Target, formate dehydrogenase from Desulfovibrionales (possibly a single domain of it): MDRASAIRYLVDAQGNRQGVLIDEALWPYVERAVLAALERLCPQERVIPEPLADYELLQKNWDFRYPFCEAVECATCGAATENWRRDEPRKFVLRAANLGGLVAYQCLACKSRITRRHFKDKVSITCSPPCPER

Starting design, a 91-residue minibinder: SEELKEKIVKILKFYESIDHDPFPDKIKKAMVEKAYKKVLSYLNGSSDPSSIEEVVKAIAHLFFFEDEEDEYSEDKEKFIEAALNLFKSLQ

Computed backbone of the complex, before any changes:
């Protein structure tokens, strides 16, 4: 693998960068990281149902001292709902839930991930925007 | 079996000891039952992970997200290692 040509840039007639070429010998070393980043930026169109069974299992077994909350707010773009399941059209989709009290949503307007983590006496909410468009 | 349930309870207690809050009682009972079914399916040869490592990873999903970008990924690795060590006698 020639070091000078291991990474090359594609440019348009105006000199603006349009893409990157990675040498085939280098690709196996970065493939997983690149494909993971691509999935975060441009998820494949798959019909993957929301994991409602896991969400409802958490809800059914809910015995934290505070009530089960279905409100969602995206700190990135300001979209909000009192009940993510009742919106028409939908503003949020469920991406993950488990009995440990982890619940993750995606904002349909801006694609940010909203993670709600439940503890005995508090709730921690984080909002992770997608990678910025270049 | 009772021995299997005791191993699952030990794993749950280990998870709680790595700086996580204790789970509410109803949640803990549900976790034990779900983990028990996973391990029992493995022991009976009907499991759809085919190894004890896959069973432990499936149990870890009760506490962590599956993606590796979870902020608790280091705790997930500690949990998986401890669970594998505890379940070695099942092979």
């Amino acid at each position: 693998m020639d070091r000078a040509s291991a990474i090359r840039y594609l440019v348009d007639a105006q000199g603006n960068r349009q893409g990157v070429l990675i040498d085939e010998a280098l690709w196996p070393y970065v493939e997983r990281a690149v494909l993971a980043a691509l999935e975060r930026l441009c998820p494949q169109e798959r019909v993957i149902p929301e994991p409602l069974a896991d969400y409802e299992l958490l809800q059914k077994n809910w015995d934290f001292r505070y009530p089960f909350c279905e409100a969602v707010e995206c700190a990135t773009c300001g979209a909000a709902t009192e009940n993510w399941r009742r919106d028409e059209p939908r503003k949020f989709v469920l991406r993950a839930a488990n009995l440990g009290g982890l619940v993750a949503y995606q904002c349909l307007a801006c694609k940010s991930r909203i993670t709600r983590r439940h503890f005995k006496d508090k709730v921690s909410i984080t909002c992770s925007p997608p990678c910025p468009e270049r | 079996s009772e021995e299997l349930k005791e191993k699952i309870v030990k794993i749950l207690k280990f998870y709680e000891s790595i700086d996580h809050d204790p789970f509410p009682d109803k949640i803990k009972k549900a976790m034990v039952e779900k983990a028990y079914k996973k391990v029992l399916s493995y022991l009976n040869g009907s499991s759809d992970p085919s190894s004890i490592e896959e069973v432990v990873k499936a149990i870890a999903h009760l506490f962590f997200f599956e993606d590796e970008e979870d902020e608790y990924s280091e705790d997930k690795e500690k949990f998986i290692e401890a669970a594998l060590n505890l379940f070695k006698s099942l092979q």

The site on the target comprised a helix bearing L57, K60 and N61, the loop that followed it (D63, F64), and strands bearing N98, L102, R113 and R117, with loops at L99–G100 and F119–K120. The binder's second helix and the loop before it lay against the target's helix and loops. The end of its third helix met target N98 and G100 through backbone hydrogen bonds, while binder D67 and E71 formed salt bridges with target R113 and R117, respectively. All structures and effects on binding described here were computed, not measured in a laboratory.

## Mutant 1: K34R

For K34R, in the binder's second helix, the prediction was far worse binding than for the starting design. K34 had formed a salt bridge with target D54 and rested against target L57. Arginine kept these contacts and also reached target L99, but elsewhere the backbone of binder F64 lost its hydrogen bond to target N98. The larger side chain may have disturbed the fit in this sequence, although the local contacts did not explain so large a decline. The starting design remained the running best.

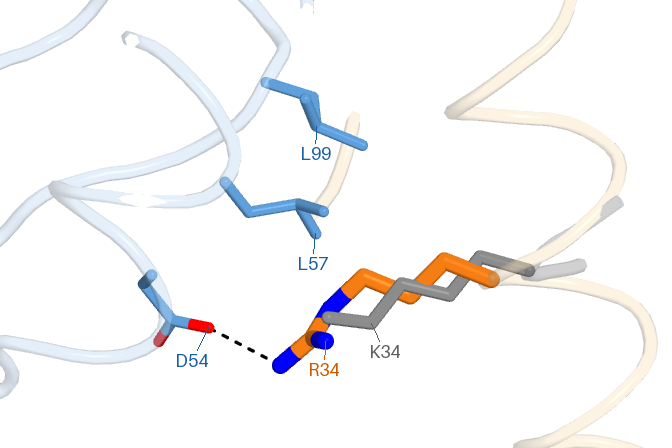
K34R beside target D54, L57 and L99, with the old side chain in gray, the new one in orange and target residues in blue. Only one of the repeated predictions is pictured each time, with dashes for its possible hydrogen bonds; the text goes by what most predictions agree on, which may be fewer bonds.

## Mutant 2: K26V

Once K26V was introduced near the start of the second helix, the design became a weaker binder in the prediction. Valine still touched target N61 and D63, and its backbone still bonded to D63, but the lysine's hydrogen bond to the backbone of target K60 was gone. A short, nonpolar side chain cannot donate that bond, which probably accounted for the decline. K26 was retained.

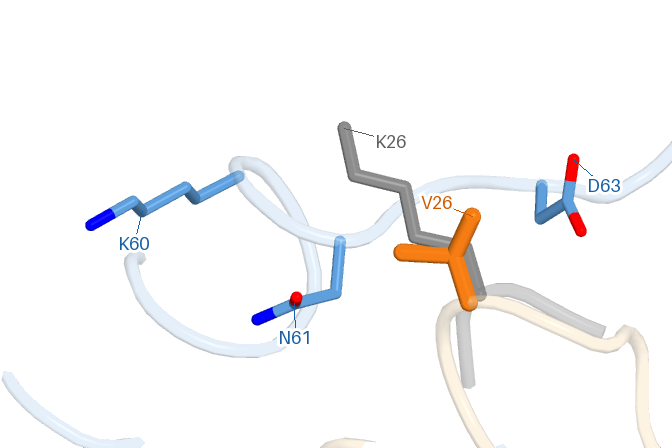
K26V with target K60, N61 and D63.

## Mutant 3: D21F

The change D21F was made in the loop before the second helix, and the computed outcome for binding was a steep decline. D21 had lain against target F119 and hydrogen-bonded to the backbone of target K120. The mutant could not be placed reliably on the target, so its contacts were unknown. A small hydrogen-bond acceptor plausibly suited this stretch of backbone better than a bulky ring, even with an aromatic target residue nearby. The change was dropped.

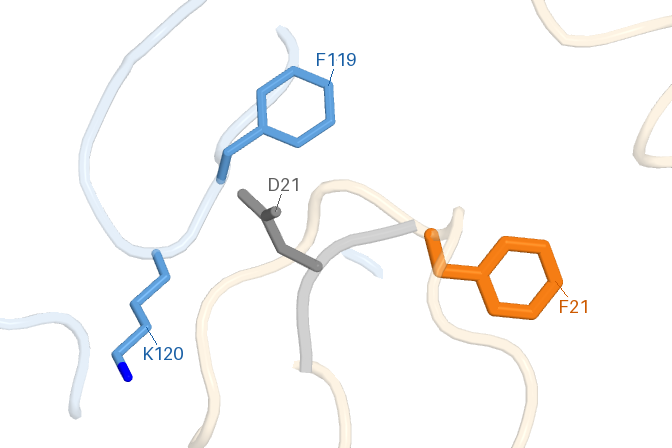
D21F laid onto the earlier design's pose, with target F119 and K120.

## Mutant 4: Y72R

With Y72R, in the fourth helix, predicted affinity stayed at about the level of the running best. Neither tyrosine nor arginine made a persistent contact with the target, which may be why exchanging an aromatic ring for a positive charge mattered so little. The change was not carried forward.

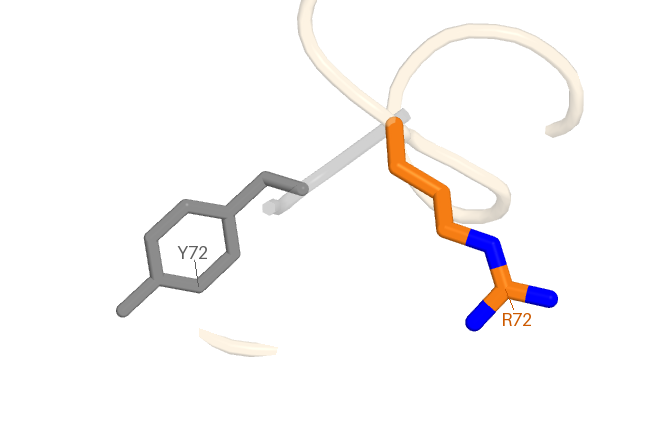
Y72R with the old binder laid onto the new pose and no target residue close enough to be drawn.

## Mutant 5: F23N

The modelled affinity conferred by F23N, in the loop before the second helix, fell far short of the running best. F23 had covered target G100, and with asparagine there was no dependable model of the complex. Glycine leaves its backbone open to a flat ring, and a small polar amide was probably a poor substitute on that surface. F23 was kept.

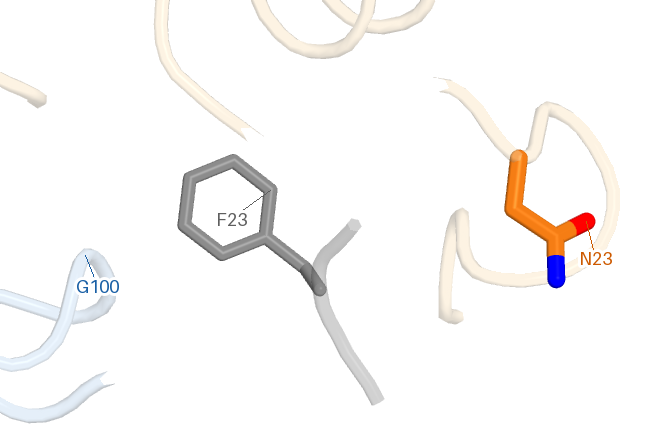
F23N superimposed on the earlier design's pose, with target G100.

## Mutant 6: P22D

For P22D, in the same loop, the computed call was much worse binding. P22 had no lasting contact with the target, yet the mutant's position on the target became uncertain, so direct contacts did not explain the result. Proline restricts the backbone and may have held its neighbours D21 and F23 in place. A second negative charge beside D21 could also have been unfavorable. The running best was unchanged.

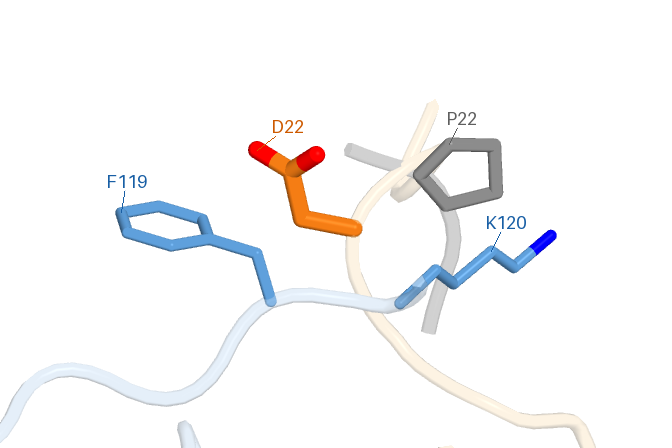
P22D with target F119 and K120.

## Mutant 7: F65W and Y72K

Once F65W was introduced in the loop after the third helix, together with Y72K in the fourth, the design was predicted to bind far more weakly. Tryptophan kept the contact of F65 with target L102 and added target A96, while position 72 still made no stable contact. Binder P22 came to touch target K120. However, binder H61 and F64 lost their backbone hydrogen bonds to target N98, as did binder L62 to target G100.

The larger ring may have pushed this segment of backbone away from the target. The tolerance of arginine at position 72 pointed toward F65W as the cause, but neither change was tested alone, and neither was kept.

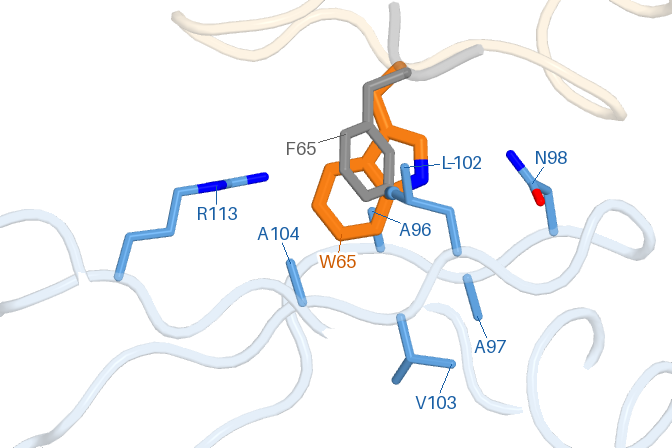
F65W among target A96, A97, N98, L102, V103, A104 and R113.

## Mutant 8: P24K and L62Y

The binder received P24K, just before the second helix, and L62Y, at the end of the third, and the predicted outcome was a large decline in binding. P24 had sat against target D63 and F64, and the backbone of L62 had bonded to that of target G100. No trustworthy arrangement emerged for the mutant. Lysine could have loosened the loop and tyrosine could have crowded the backbone pairing, but their effects could not be separated. Both were discarded.

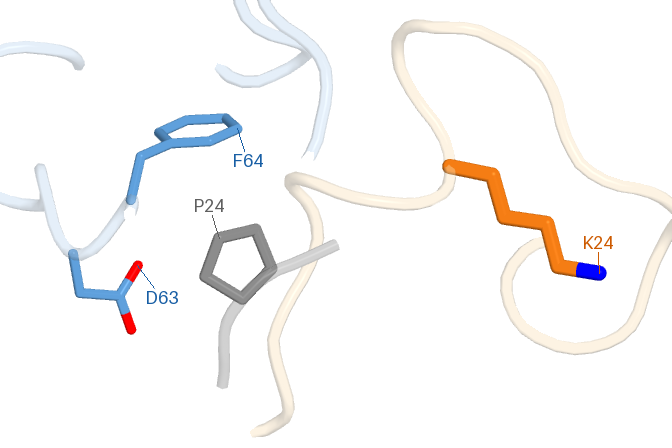
P24K placed on the earlier design's pose, with target D63 and F64.

## Mutant 9: P24M and D67L

With P24M and D67L, the latter in the loop after the third helix, computed affinity was greatly diminished relative to the running best. The proline that had met target D63 and F64 was replaced by a flexible chain, and leucine could not reproduce the salt bridge from D67 to target R113. The mutant's binding mode was unresolved, and this pair alone did not show which loss mattered. Neither change was adopted.

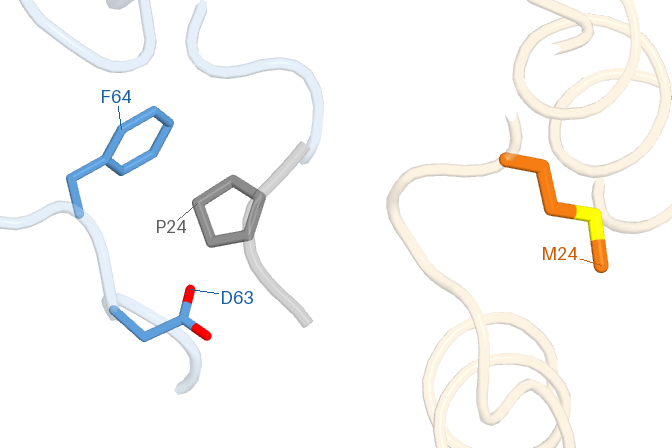
P24M from the double mutant, laid onto the earlier design's pose, with target D63 and F64.

## Mutant 10: F65L and E69S

The predicted affinity conferred by F65L and E69S, both in the loop after the third helix, roughly equalled that of the running best. Leucine kept the contact with target L102, extended to target G100, G101, R117 and F119, and formed a backbone hydrogen bond to R117. Position 69 had no consistent partner before or after, and binder D21 lost its hydrogen bond to the backbone of target K120. Gains and losses may have cancelled, so that broader contact brought no net benefit. The starting design remained the running best.

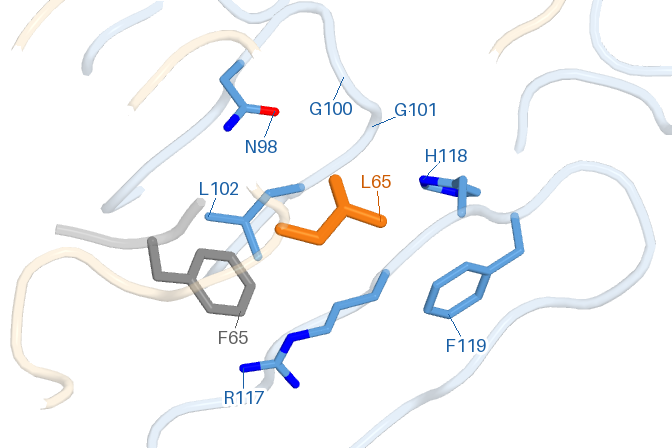
F65L with the old binder laid onto the new pose, showing target N98, G100, G101, L102, R117, H118 and F119.

## Mutant 11: L62F

For L62F, at the end of the third helix, the prediction was far worse binding. L62 had engaged target G100 through its backbone, which phenylalanine could in principle also do, yet the mutant could not be positioned with confidence. The side chain may therefore have mattered indirectly, by setting how the end of the helix packed. The decline of mutant 8, which also put a ring here, was consistent with this reading. L62 was retained.

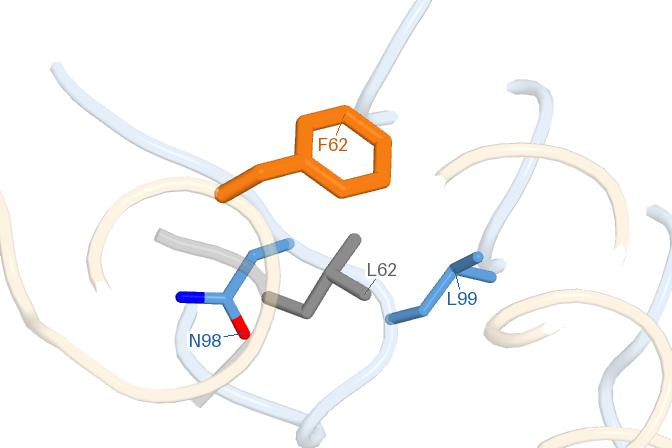
L62F with target N98 and L99.

## Mutant 12: P24V and F64E

Once P24V and F64E were introduced, in the loops before the second helix and after the third, the expected binding became much weaker. Binder P24 had rested on target D63 and F64, while the binder's own F64 had made a backbone hydrogen bond to target N98. The mutant gave no reliable complex. Valine lacks the backbone constraint of proline, and glutamate put a charge in place of a hydrophobic ring, so either could have unsettled its loop. Both changes were dropped.

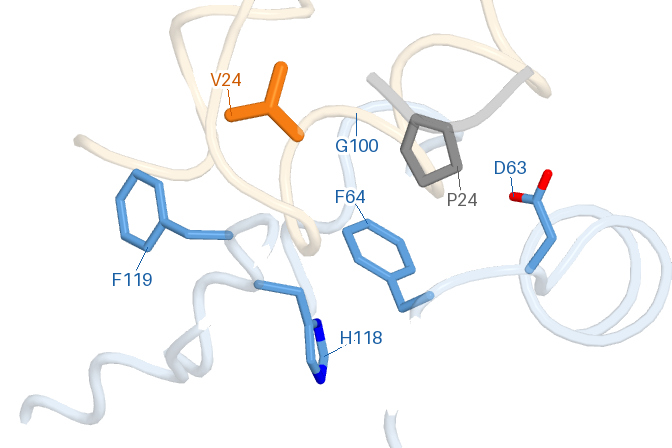
P24V overlaid on the earlier design's pose, with target D63, F64, G100, H118 and F119.

## Mutant 13: P24M

P24M was next made alone, and the modelled outcome for binding was a sharp decline. With methionine replacing the proline that had met target D63 and F64, the binder's placement was again uncertain. This change was thus sufficient for a loss like that of mutant 9, leaving the effect of D67L unknown. Every mutant lacking P24 had fared badly, whether the replacement was charged or hydrophobic, which suggested a need for the shape and rigidity of proline. P24 was kept.

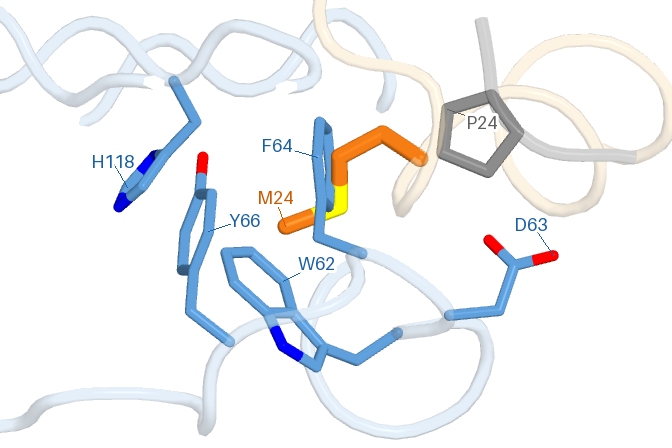
P24M laid onto the earlier design's pose, with target W62, D63, F64, Y66 and H118.

## Mutant 14: K34R and K57E

With K34R in the second helix and K57E in the third, predicted affinity improved over the running best. R34 lay against target L57 and L99, without the salt bridge that K34 had made to target D54. Binder position 57 had no persistent target contact as either lysine or glutamate. Elsewhere, the backbone of binder L62 gained a hydrogen bond to that of target L99, and binder E68 gained a salt bridge with target R117.

K34R alone had been strongly unfavorable, so K57E made the difference when arginine was present. The charge reversal may have altered interactions within the binder, perhaps repositioning R34, but K57E was never tested with K34 in place. Both changes were carried forward in the new running best.

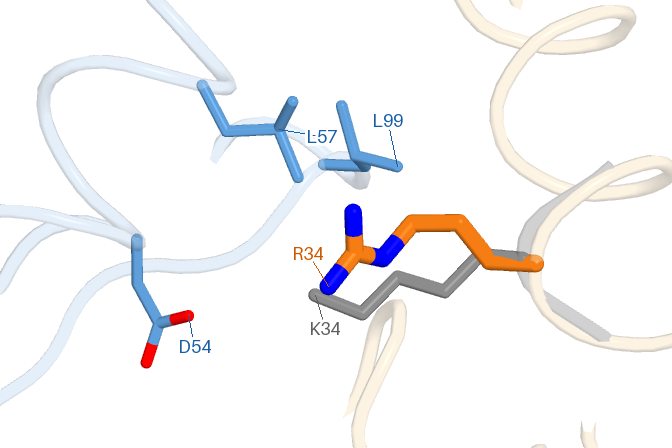
K34R in the double mutant, with target D54, L57 and L99.

## Mutant 15: M31L

The computed affinity conferred by M31L, in the second helix, exceeded that of the running best. Both methionine and leucine contacted target L99, so no new partner at this position explained the gain. Leucine is branched and less flexible, and it may have fitted this hydrophobic spot more closely or at a smaller cost in mobility. M31L joined K34R and K57E in the running best.

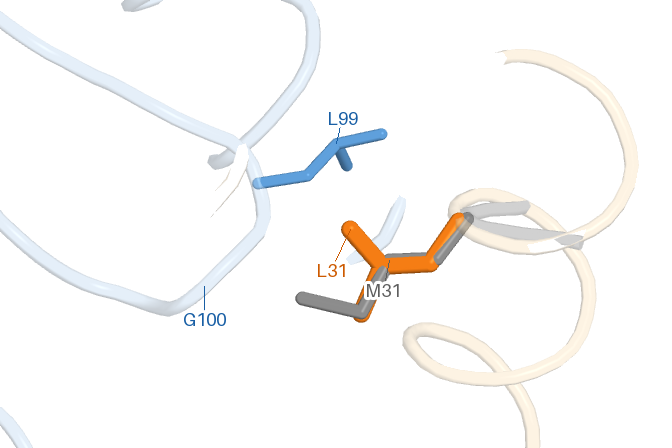
M31L with target L99 and G100.

## Mutant 16: F64S

For F64S, in the binder loop after the third helix, the predicted result was far worse binding. Phenylalanine had bonded to target N98 through its backbone. Serine hydrogen-bonded to target N98 and the backbone of target G100, touched G100, and made a backbone bond to target R117. The binder also shifted, bringing its E66 against target L102 and into a salt bridge with target R113.

At the same time, binder L62 lost its backbone pairing with target L99, and binder F65 came away from target A96 and L102. The new polar contacts apparently did not repay these losses, and the ring of binder F64 may have helped to shape the loop. The change was not kept.

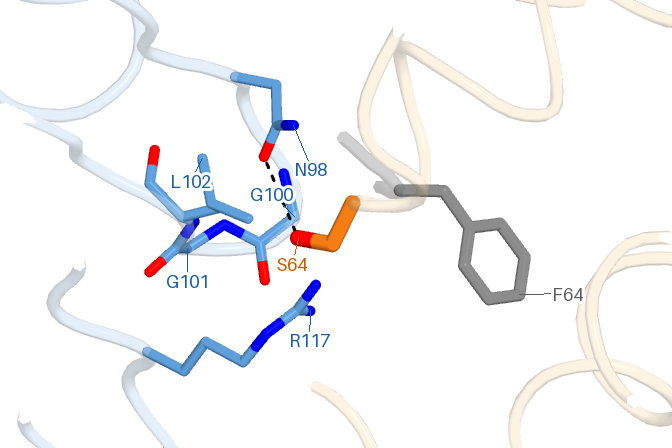
F64S with target N98, G100, G101, L102 and R117.

## Final design

The best design overall was mutant 15, carrying M31L, K34R and K57E: SEELKEKIVKILKFYESIDHDPFPDKIKKALVERAYKKVLSYLNGSSDPSSIEEVVEAIAHLFFFEDEEDEYSEDKEKFIEAALNLFKSLQ

It was predicted to bind far better than the starting design, and its interface was modelled with confidence.

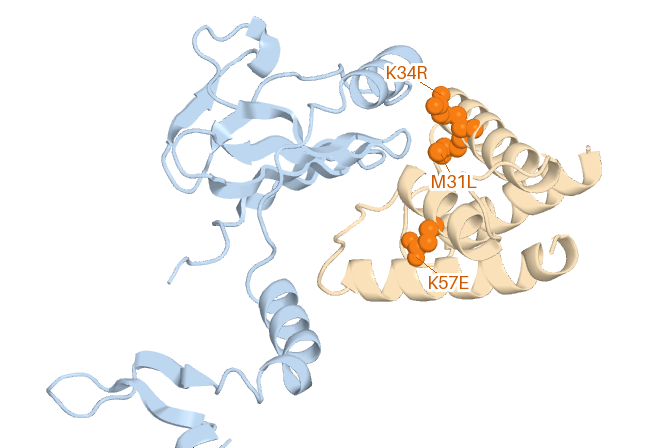
The whole final complex, with the target in pale blue, the binder in pale orange and the side chains changed by M31L, K34R and K57E as orange spheres.

## What the predictions favored

Around target L99, the predictions favored a hydrophobic face on the binder's second helix, formed by I27, A30 and L31, with leucine preferred to methionine at 31. Binder R34 extended this face to target L57, but was favored only in the company of E57. At binder position 26, a long hydrogen-bond donor able to reach the backbone of target K60 was preferred to valine.

The preceding binder loop was favored as it stood, with a small acceptor at 21 for the backbone of target K120, an aromatic ring at 23 over target G100, and prolines at 22 and 24. Along target N98–G100, the interface relied on backbone hydrogen bonds from binder H61, L62 and F64, with leucine preferred at 62 and phenylalanine at 64. Binder F65 supplied a hydrophobic side chain for the target's strands, where leucine was tolerated alongside E69S. The binder's acidic D67 and E68 paired with target R113 and R117, although their individual contributions were not isolated.

The predictions argued against replacing binder residues 21–24, placing an aromatic ring at 62 or a polar side chain at 64, and, less certainly, enlarging 65 to tryptophan. Added contacts were not favored when they came at the expense of backbone hydrogen bonds to target N98–G100.